# A minibinder against a DinB superfamily protein

The binder covers a mostly helical surface of its target, a DinB superfamily protein from Actinomycetes. Tryptophans and other nonpolar side chains lie there beside histidines and charged residues. The binder has 67 residues and three helices.

Target sequence: MSAPDERDLLLRMLENQRAGLRNALLGLTEEQARARPSASELSLSALVKHVTQGERVNVAGRIGRRPHAVETDPQAEWMAGFTVGPGETVEVLLDRMAEVARETEEVVRAERDLDRVVEVPDGVAQWLPPGTVLSVRWLLLHQIEEQARHAGHADVIRESIDGKGAWQLEAEAQGIAAPGWR

Starting binder: SLKAEGLARVKEAGETMSEEAPRDAFNFLYDLMLEQAREENPDGEIDEDALKARVSEDMAYLANLLT

A model of the two together, with the target as the first chain:
Amino acid sequence: MSAPDERDLLLRMLENQRAGLRNALLGLTEEQARARPSASELSLSALVKHVTQGERVNVAGRIGRRPHAVETDPQAEWMAGFTVGPGETVEVLLDRMAEVARETEEVVRAERDLDRVVEVPDGVAQWLPPGTVLSVRWLLLHQIEEQARHAGHADVIRESIDGKGAWQLEAEAQGIAAPGWR
Amino acid sequence: SLKAEGLARVKEAGETMSEEAPRDAFNFLYDLMLEQAREENPDGEIDEDALKARVSEDMAYLANLLT
Repeated sequence: MSAPDERDLLLRMLENQRAGLRNALLGLTEEQARARPSASELSLSALVKHVTQGERVNVAGRIGRRPHAVETDPQAEWMAGFTVGPGETVEVLLDRMAEVARETEEVVRAERDLDRVVEVPDGVAQWLPPGTVLSVRWLLLHQIEEQARHAGHADVIRESIDGKGAWQLEAEAQGIAAPGWR
Repeated sequence: SLKAEGLARVKEAGETMSEEAPRDAFNFLYDLMLEQAREENPDGEIDEDALKARVSEDMAYLANLLT
């Protein structure tokens, strides 16, 4: 038996974060999914859209160098990621997240060197802490970090809507009786 | 530093998803880059439209990387 492949661990951790975001939407109406219950403009649908866009750009685009994931108008695309359009239902957003997740797996499993440096334009690099090096590993770890932060935002938003917590929602997604682990 | 403050404003835009935070981040980055361009070439003319475009592109890269 060999130790777990680091790529398997990274992919599993990233899927854990996607699952948290997906679970936060479980059973909600479109109105609830778009609700903004805090002072911010955050909603569950906007969070799913945002993390999906970030994953596609950073993994398929920057690690995988896939042309379809390279932004043609990055500012407009980033700004659009904050707005949930009329046709962007929970089903559409979750399907898009699943599609991006499948491509992430392809890209990560094809990567031969997690220490490969992903070059950053000088205009971007000047804003990063001195000595910052963006390896493939760094980008994947950072994607997990950002999605975990947003999953935490999603947990608080979901609790504001109907009082359900993340562990309760995970049990419901797995078909275990709610509330709790009975 | 001013560069660290600029980065923090980009991160805040992703955290709040407010229309105001992206505009504030852009204005801060642009003002800083304009000041630096003037210091580096005090006798030259600065193409402000080109600078705005570069700052917009760089900001979007950072936002997608870090938020």

Every structure and binding effect described here is computed, not measured. Each step is made on the running best, initially the starting binder, and compared with it. Target residues are labelled as such; all others belong to the binder.

## Helix 3 and the end of helix 1

Step 1. Once K3Y and Y61Q are introduced, the binder is predicted to bind far more weakly. In helix 1, Y3 still lies against target Q126 and W127 but lacks the lysine's hydrogen bond to target Q126. In helix 3, Y61 rests on target R62, P121 and V124, whereas Q61 touches target P74 and V124. Losing the broad aromatic face may be costly, though the mutations are not tested separately.

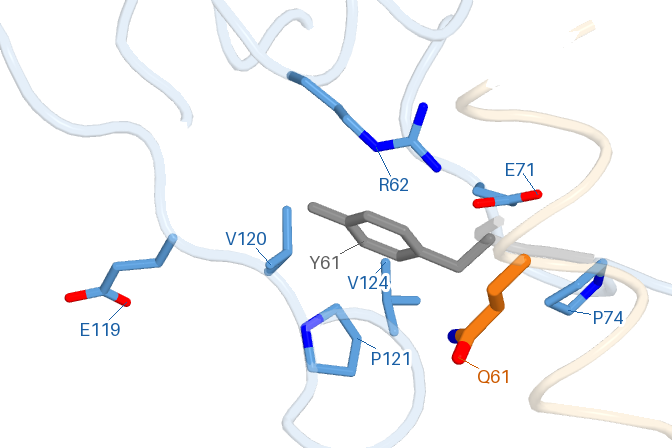
Y61Q near target R62, P74, P121 and V124, with the old side chain gray, the new one orange and target residues blue. Here and below, any dashes link polar atoms that lie close in one sampled model; the description keeps to bonds found in a majority of the models.

Step 2. For E15R, M17Y, M59A and L66H, the predicted consequence is that binding worsens greatly. E15, in helix 1, forms a salt bridge with target R149; arginine puts like charges together, a plausible penalty. Loop residue Y17 gains a hydrogen bond to target H50 but leaves target A46. In helix 3, A59 stays on target W78, while H66 trades packing on target H142 for a backbone hydrogen bond.

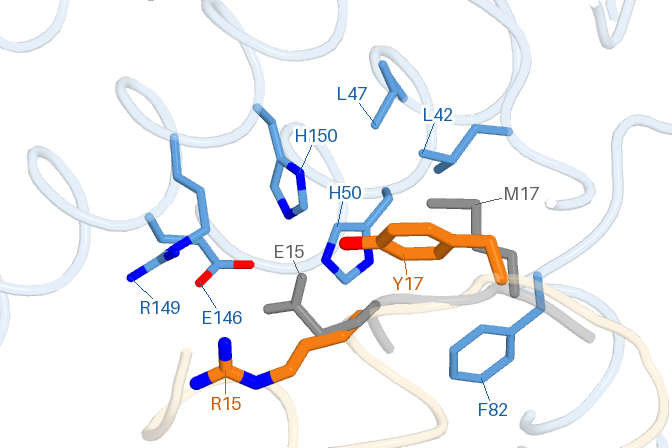
M17Y and E15R with target L42, H50, F82 and R149.

Step 3. Change: L7V, S56D, L66K and T67G. Predicted hold on the target: far looser. Beforehand, S56 hydrogen-bonds to target Q75, L66 lies on target H142, and L7 and T67 only graze the surface. The variant cannot be placed reliably, so no new contacts are available to explain the loss.

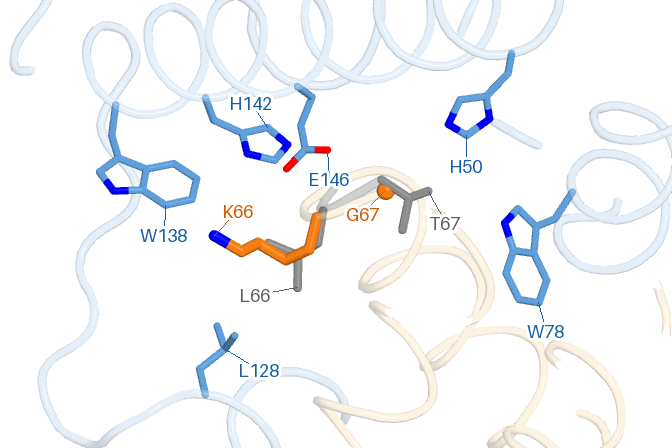
L66K and T67G near target H50, W78, H142 and E146.

Step 4. The L29S, L65F, L66I variant shows reduced predicted binding. S29, in helix 2, stays on target W127 with less nonpolar surface. F65 keeps the leucine's contacts with target L134 and H142 and adds target R62, V120 and L139, but I66 largely withdraws from target H142. Wider contact at position 65 does not rescue this combination.

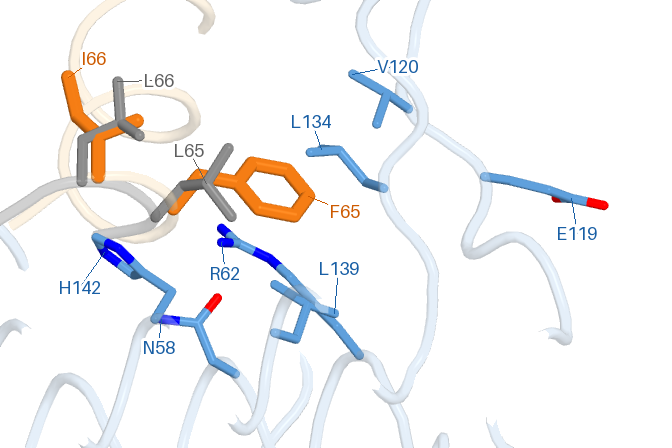
L65F and L66I among target R62, V120, L134, L139 and H142.

## The patches around target W78 and W127

Step 5. With G6N, P22L and A63W introduced, the design becomes a weaker binder in the model. In helix 2, residue 22 moves from target W78 and M79 to target M79 and F82. In helix 3, W63 reaches target F82 as well as W78, and in helix 1, residue 6 loses a faint contact with target W127. Enlarging residues 22 and 63 together may crowd their shared patch.

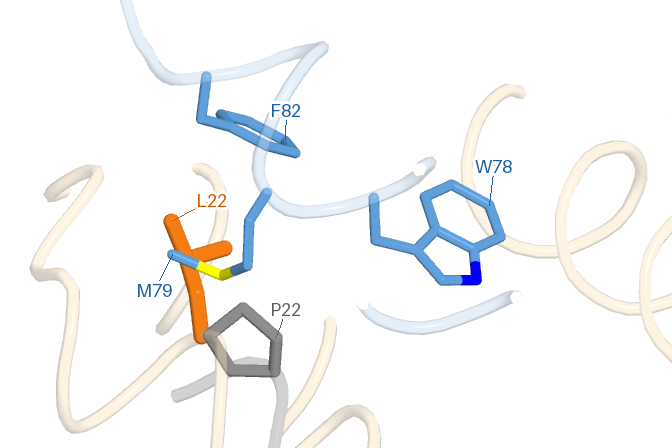
P22L beside target W78, M79 and F82.

Step 6. For K3L and L62Y, the computed result is that binding worsens sharply. No trustworthy binding arrangement emerges, so any reason is tentative. Leucine cannot make the K3 side-chain hydrogen bond to target Q126, and tyrosine may fit poorly where L62 nestles among target V124, W127 and L128. The starting binder remains the running best.

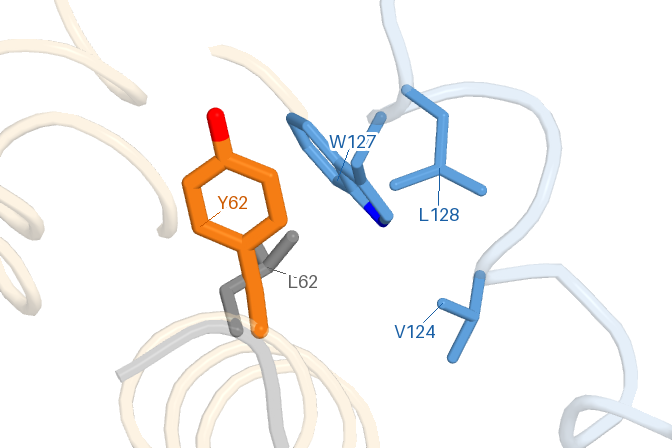
L62Y with target V124, W127 and L128.

Step 7. Change: M17F, P22L, S56A and L62V. Predicted hold on the target: tighter. F17 keeps the methionine's contacts with target L42, A46, H50 and F82 and adds target E41 and L47, suggesting that a ring fills this pocket better. L22 reaches target F82, while nearby F26 settles on target Q75 and W78 and N27 hydrogen-bonds to target Q75. A56 exchanges a hydrogen bond to target Q75 for packing on target P74, and V62 gives up most of the leucine's contacts. No single mutation can be credited; all four carry forward.

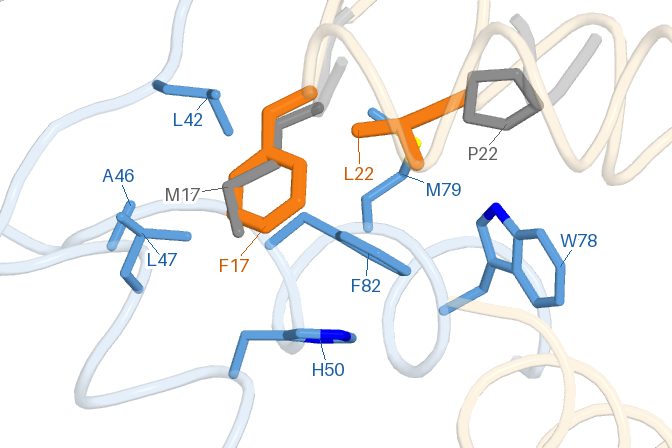
M17F and P22L against target L42, A46, L47, H50, W78, M79 and F82.

Step 8. The F17T, L22M variant shows greatly reduced predicted binding. Of the pocket around F17, threonine retains only target L42 and F82. M22 covers target W78, M79 and F82, but the binder shifts, and F26 and N27 lose their grip on target Q75. A small polar residue at 17 probably leaves the pocket underfilled.

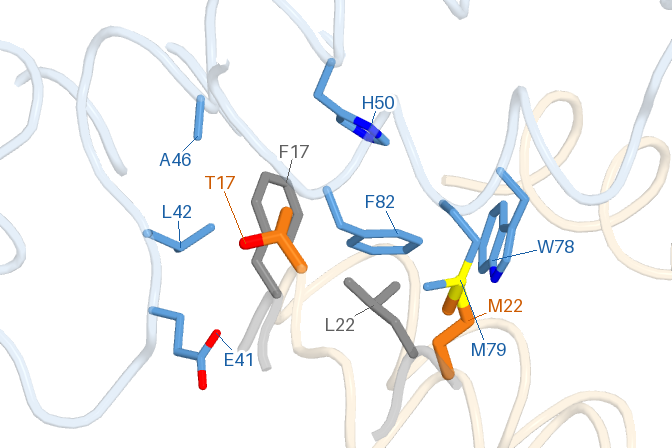
F17T and L22M with target L42, H50, W78, M79 and F82.

## Helix 2 and its neighbors

Step 9. Once L32E and M33S are introduced, the binder is predicted to bind more tightly. E32 lies against target W127 as the leucine did. S33 replaces packing on target G123 and W127 with a hydrogen bond to that tryptophan. Elsewhere, K3 regains its hydrogen bond to target Q126, R23 meets target M79, and M59 meets target W127. The gain may be spread across these adjustments. Both mutations join the running best.

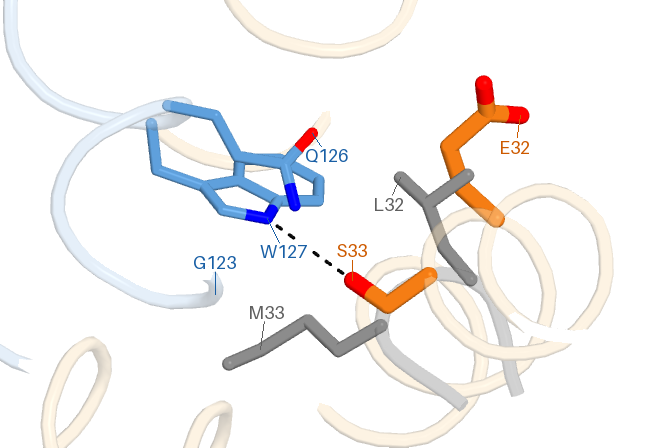
M33S and L32E near target G123, Q126 and W127.

Step 10. For E32L and E57R, the prediction is that binding worsens greatly. Residue 32 touches target W127 either way, while residue 57, in helix 3, goes from brushing target P74 to no lasting contact. N27 loses its hydrogen bond to target Q75 and T67 leaves target F82, but the contacts hardly explain so large a drop.

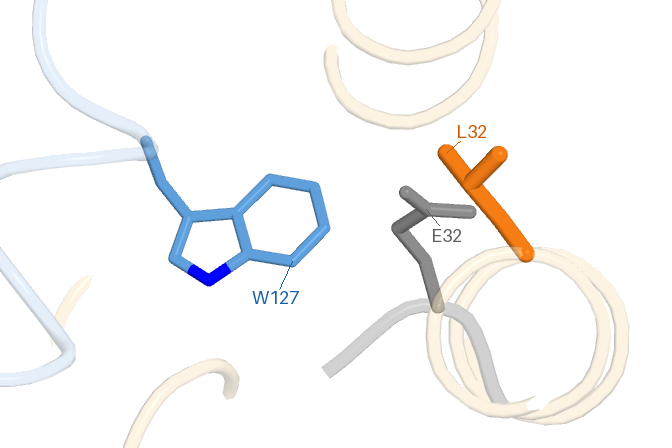
E32L beside target W127.

Step 11. Change: E15D, L22V and R23V. Modelled hold on the target: looser. D15 preserves the salt bridge to target R149, and V22 still touches target W78, M79 and F82. V23, however, loses the arginine's contact with target M79. Shorter reach may matter, as may valine's poor suitability for a helix.

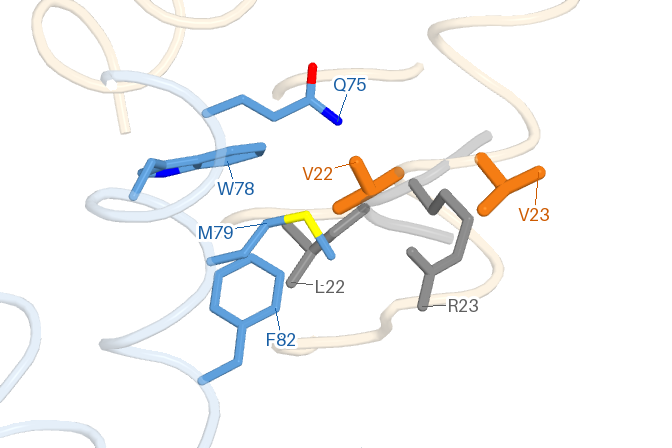
L22V and R23V with target Q75, W78, M79 and F82.

Step 12. The M59V, V62F, A63F variant shows much weaker computed binding. Residue 59 switches from target W127 to target W78. V62, which in the running best touches target V124 and W127, adds target L128 as phenylalanine, and F63 extends from target W78 to target H50 and F82. Meanwhile L22 leaves target M79, and F26 and N27 leave target Q75. Extra bulk on helix 3 may unseat helix 2.

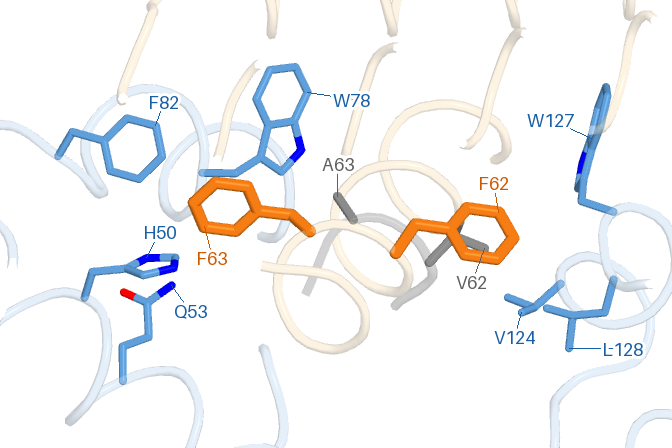
V62F and A63F among target H50, W78, F82, V124, W127 and L128.

Step 13. With L22G and A56V in place, the design is expected to be a far weaker binder. Glycine replaces the leucine's packing across target W78, M79 and F82 with just a backbone hydrogen bond to target W78. V56 adds target W78 to its contact with target P74, but the E15 salt bridge disappears. Glycine likely both uncovers the patch and loosens helix 2.

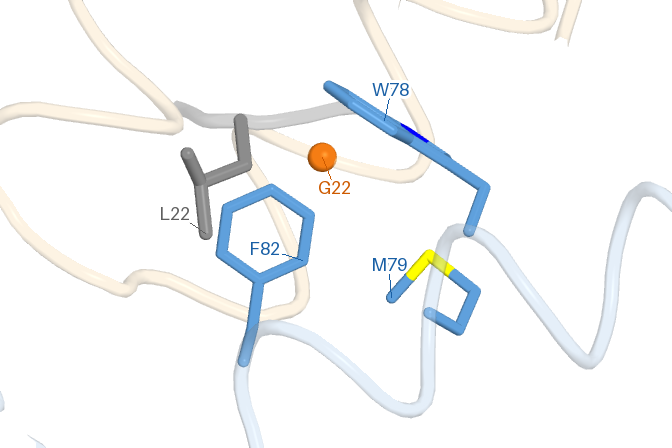
L22G beside target W78, M79 and F82.

Step 14. For S33M and E40D, the modelled consequence is that binding worsens. M33 rests on target G123 and W127 in place of the serine's hydrogen bond, and Q36 loses a hydrogen bond to target Q126. Residue 40 has no persistent target contact in either form. The lost bonds could contribute, but so could aspartate's weaker support for helix 2.

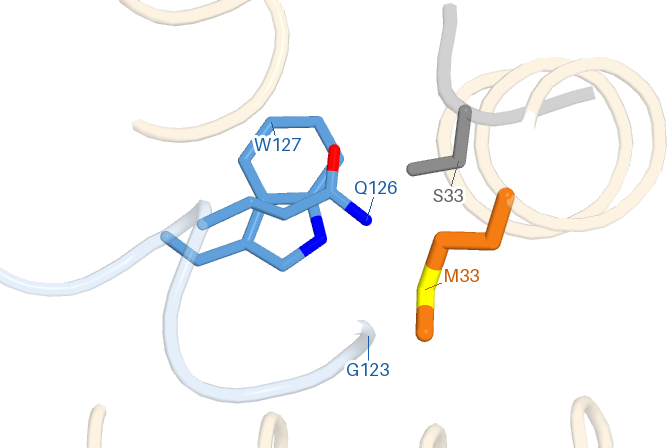
S33M near target G123, Q126 and W127.

## The target surface from P121 to H142

Step 15. Change: E32G, A63E and L65Y. Predicted hold on the target: much looser. G32 loses target W127. E63 leaves target W78 and, although it hydrogen-bonds to target H50, brings a negative charge close to target E146. Y65 gains a hydrogen bond to target N58 but loses the backbone bond to target H142. Charge repulsion and lost tryptophan packing are both plausible costs.

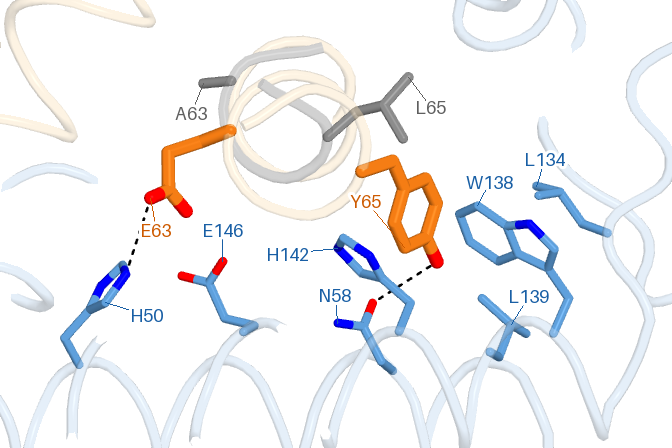
L65Y and A63E near target H50, N58, H142 and E146, with the old binder laid onto the new pose.

Step 16. The T16I, F26N, Y61W variant shows sharply reduced binding in the model. I16 preserves the threonine's contact with target S40 and backbone hydrogen bond to target E41. W61 keeps the tyrosine's partners and adds target V120 and L134. N26, however, only skims target Q75, where phenylalanine covers target Q75 and W78. That missing ring is the most visible loss, though its effect is not isolated.

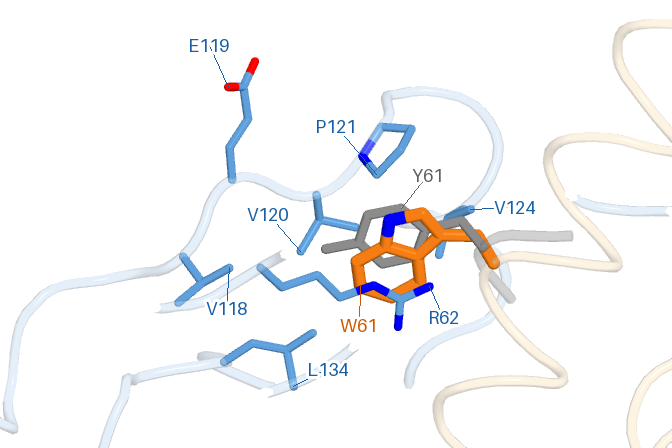
Y61W among target R62, V120, P121, V124 and L134.

Step 17. Once E32L, S33M and D47G are introduced, the binder is predicted to bind more tightly, and all three are kept. L32 stays on target W127, M33 trades a hydrogen bond for packing on that ring, and Q36 joins them. Positions 32 and 33 are back to their starting residues, so only D47G separates this design from the less favored one of step 7. Loop residue 47 has no stable target contact before or after, so any benefit is presumably indirect, perhaps an easier turn between helices 2 and 3.

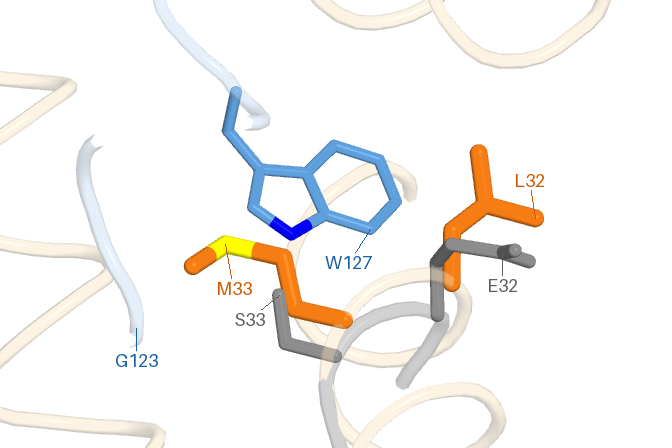
S33M and E32L beside target G123 and W127.

## The whole interface

The overall best is the design from step 17. It carries M17F, P22L, D47G, S56A and L62V, has a confidently modelled interface, and is predicted to bind far better than the start.

Final binder: SLKAEGLARVKEAGETFSEEALRDAFNFLYDLMLEQAREENPDGEIGEDALKARVAEDMAYVANLLT

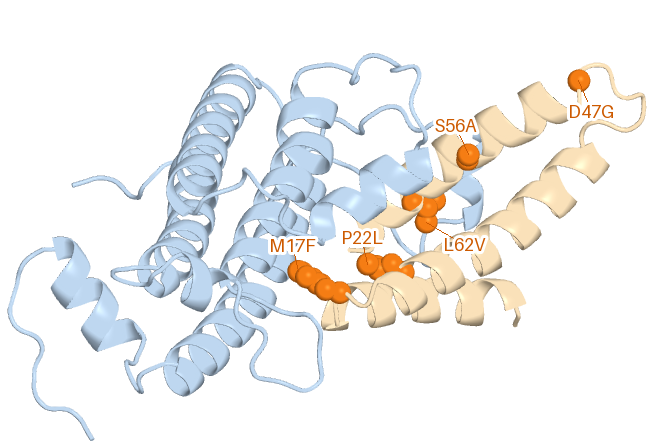
The final complex, with the target pale blue, the binder pale orange and side chains that differ from the start as orange spheres.

Because the mutations come in groups, preferences at single positions are inferences. The predictions favor nonpolar cover around target W78 and F82: phenylalanine at 17 in the pocket lined by target L42, L47 and H50, leucine at 22, and an aromatic ring at 26. They also favor an acid at 15, facing target R149. Target W127 is covered by residues 29, 32 and 33, with either a nonpolar or a polar pair workable at 32 and 33. Glycine suits the loop at 47.

On helix 3, the favored designs keep tyrosine at 61 against target R62, P121 and V124, a small alanine at 63 against target W78, and leucine at 65 against target L134. The predictions disfavor combinations that strip bulk from 17, 22 or 26, put large rings at 62 or 63, or bring like charges near target R149 or E146.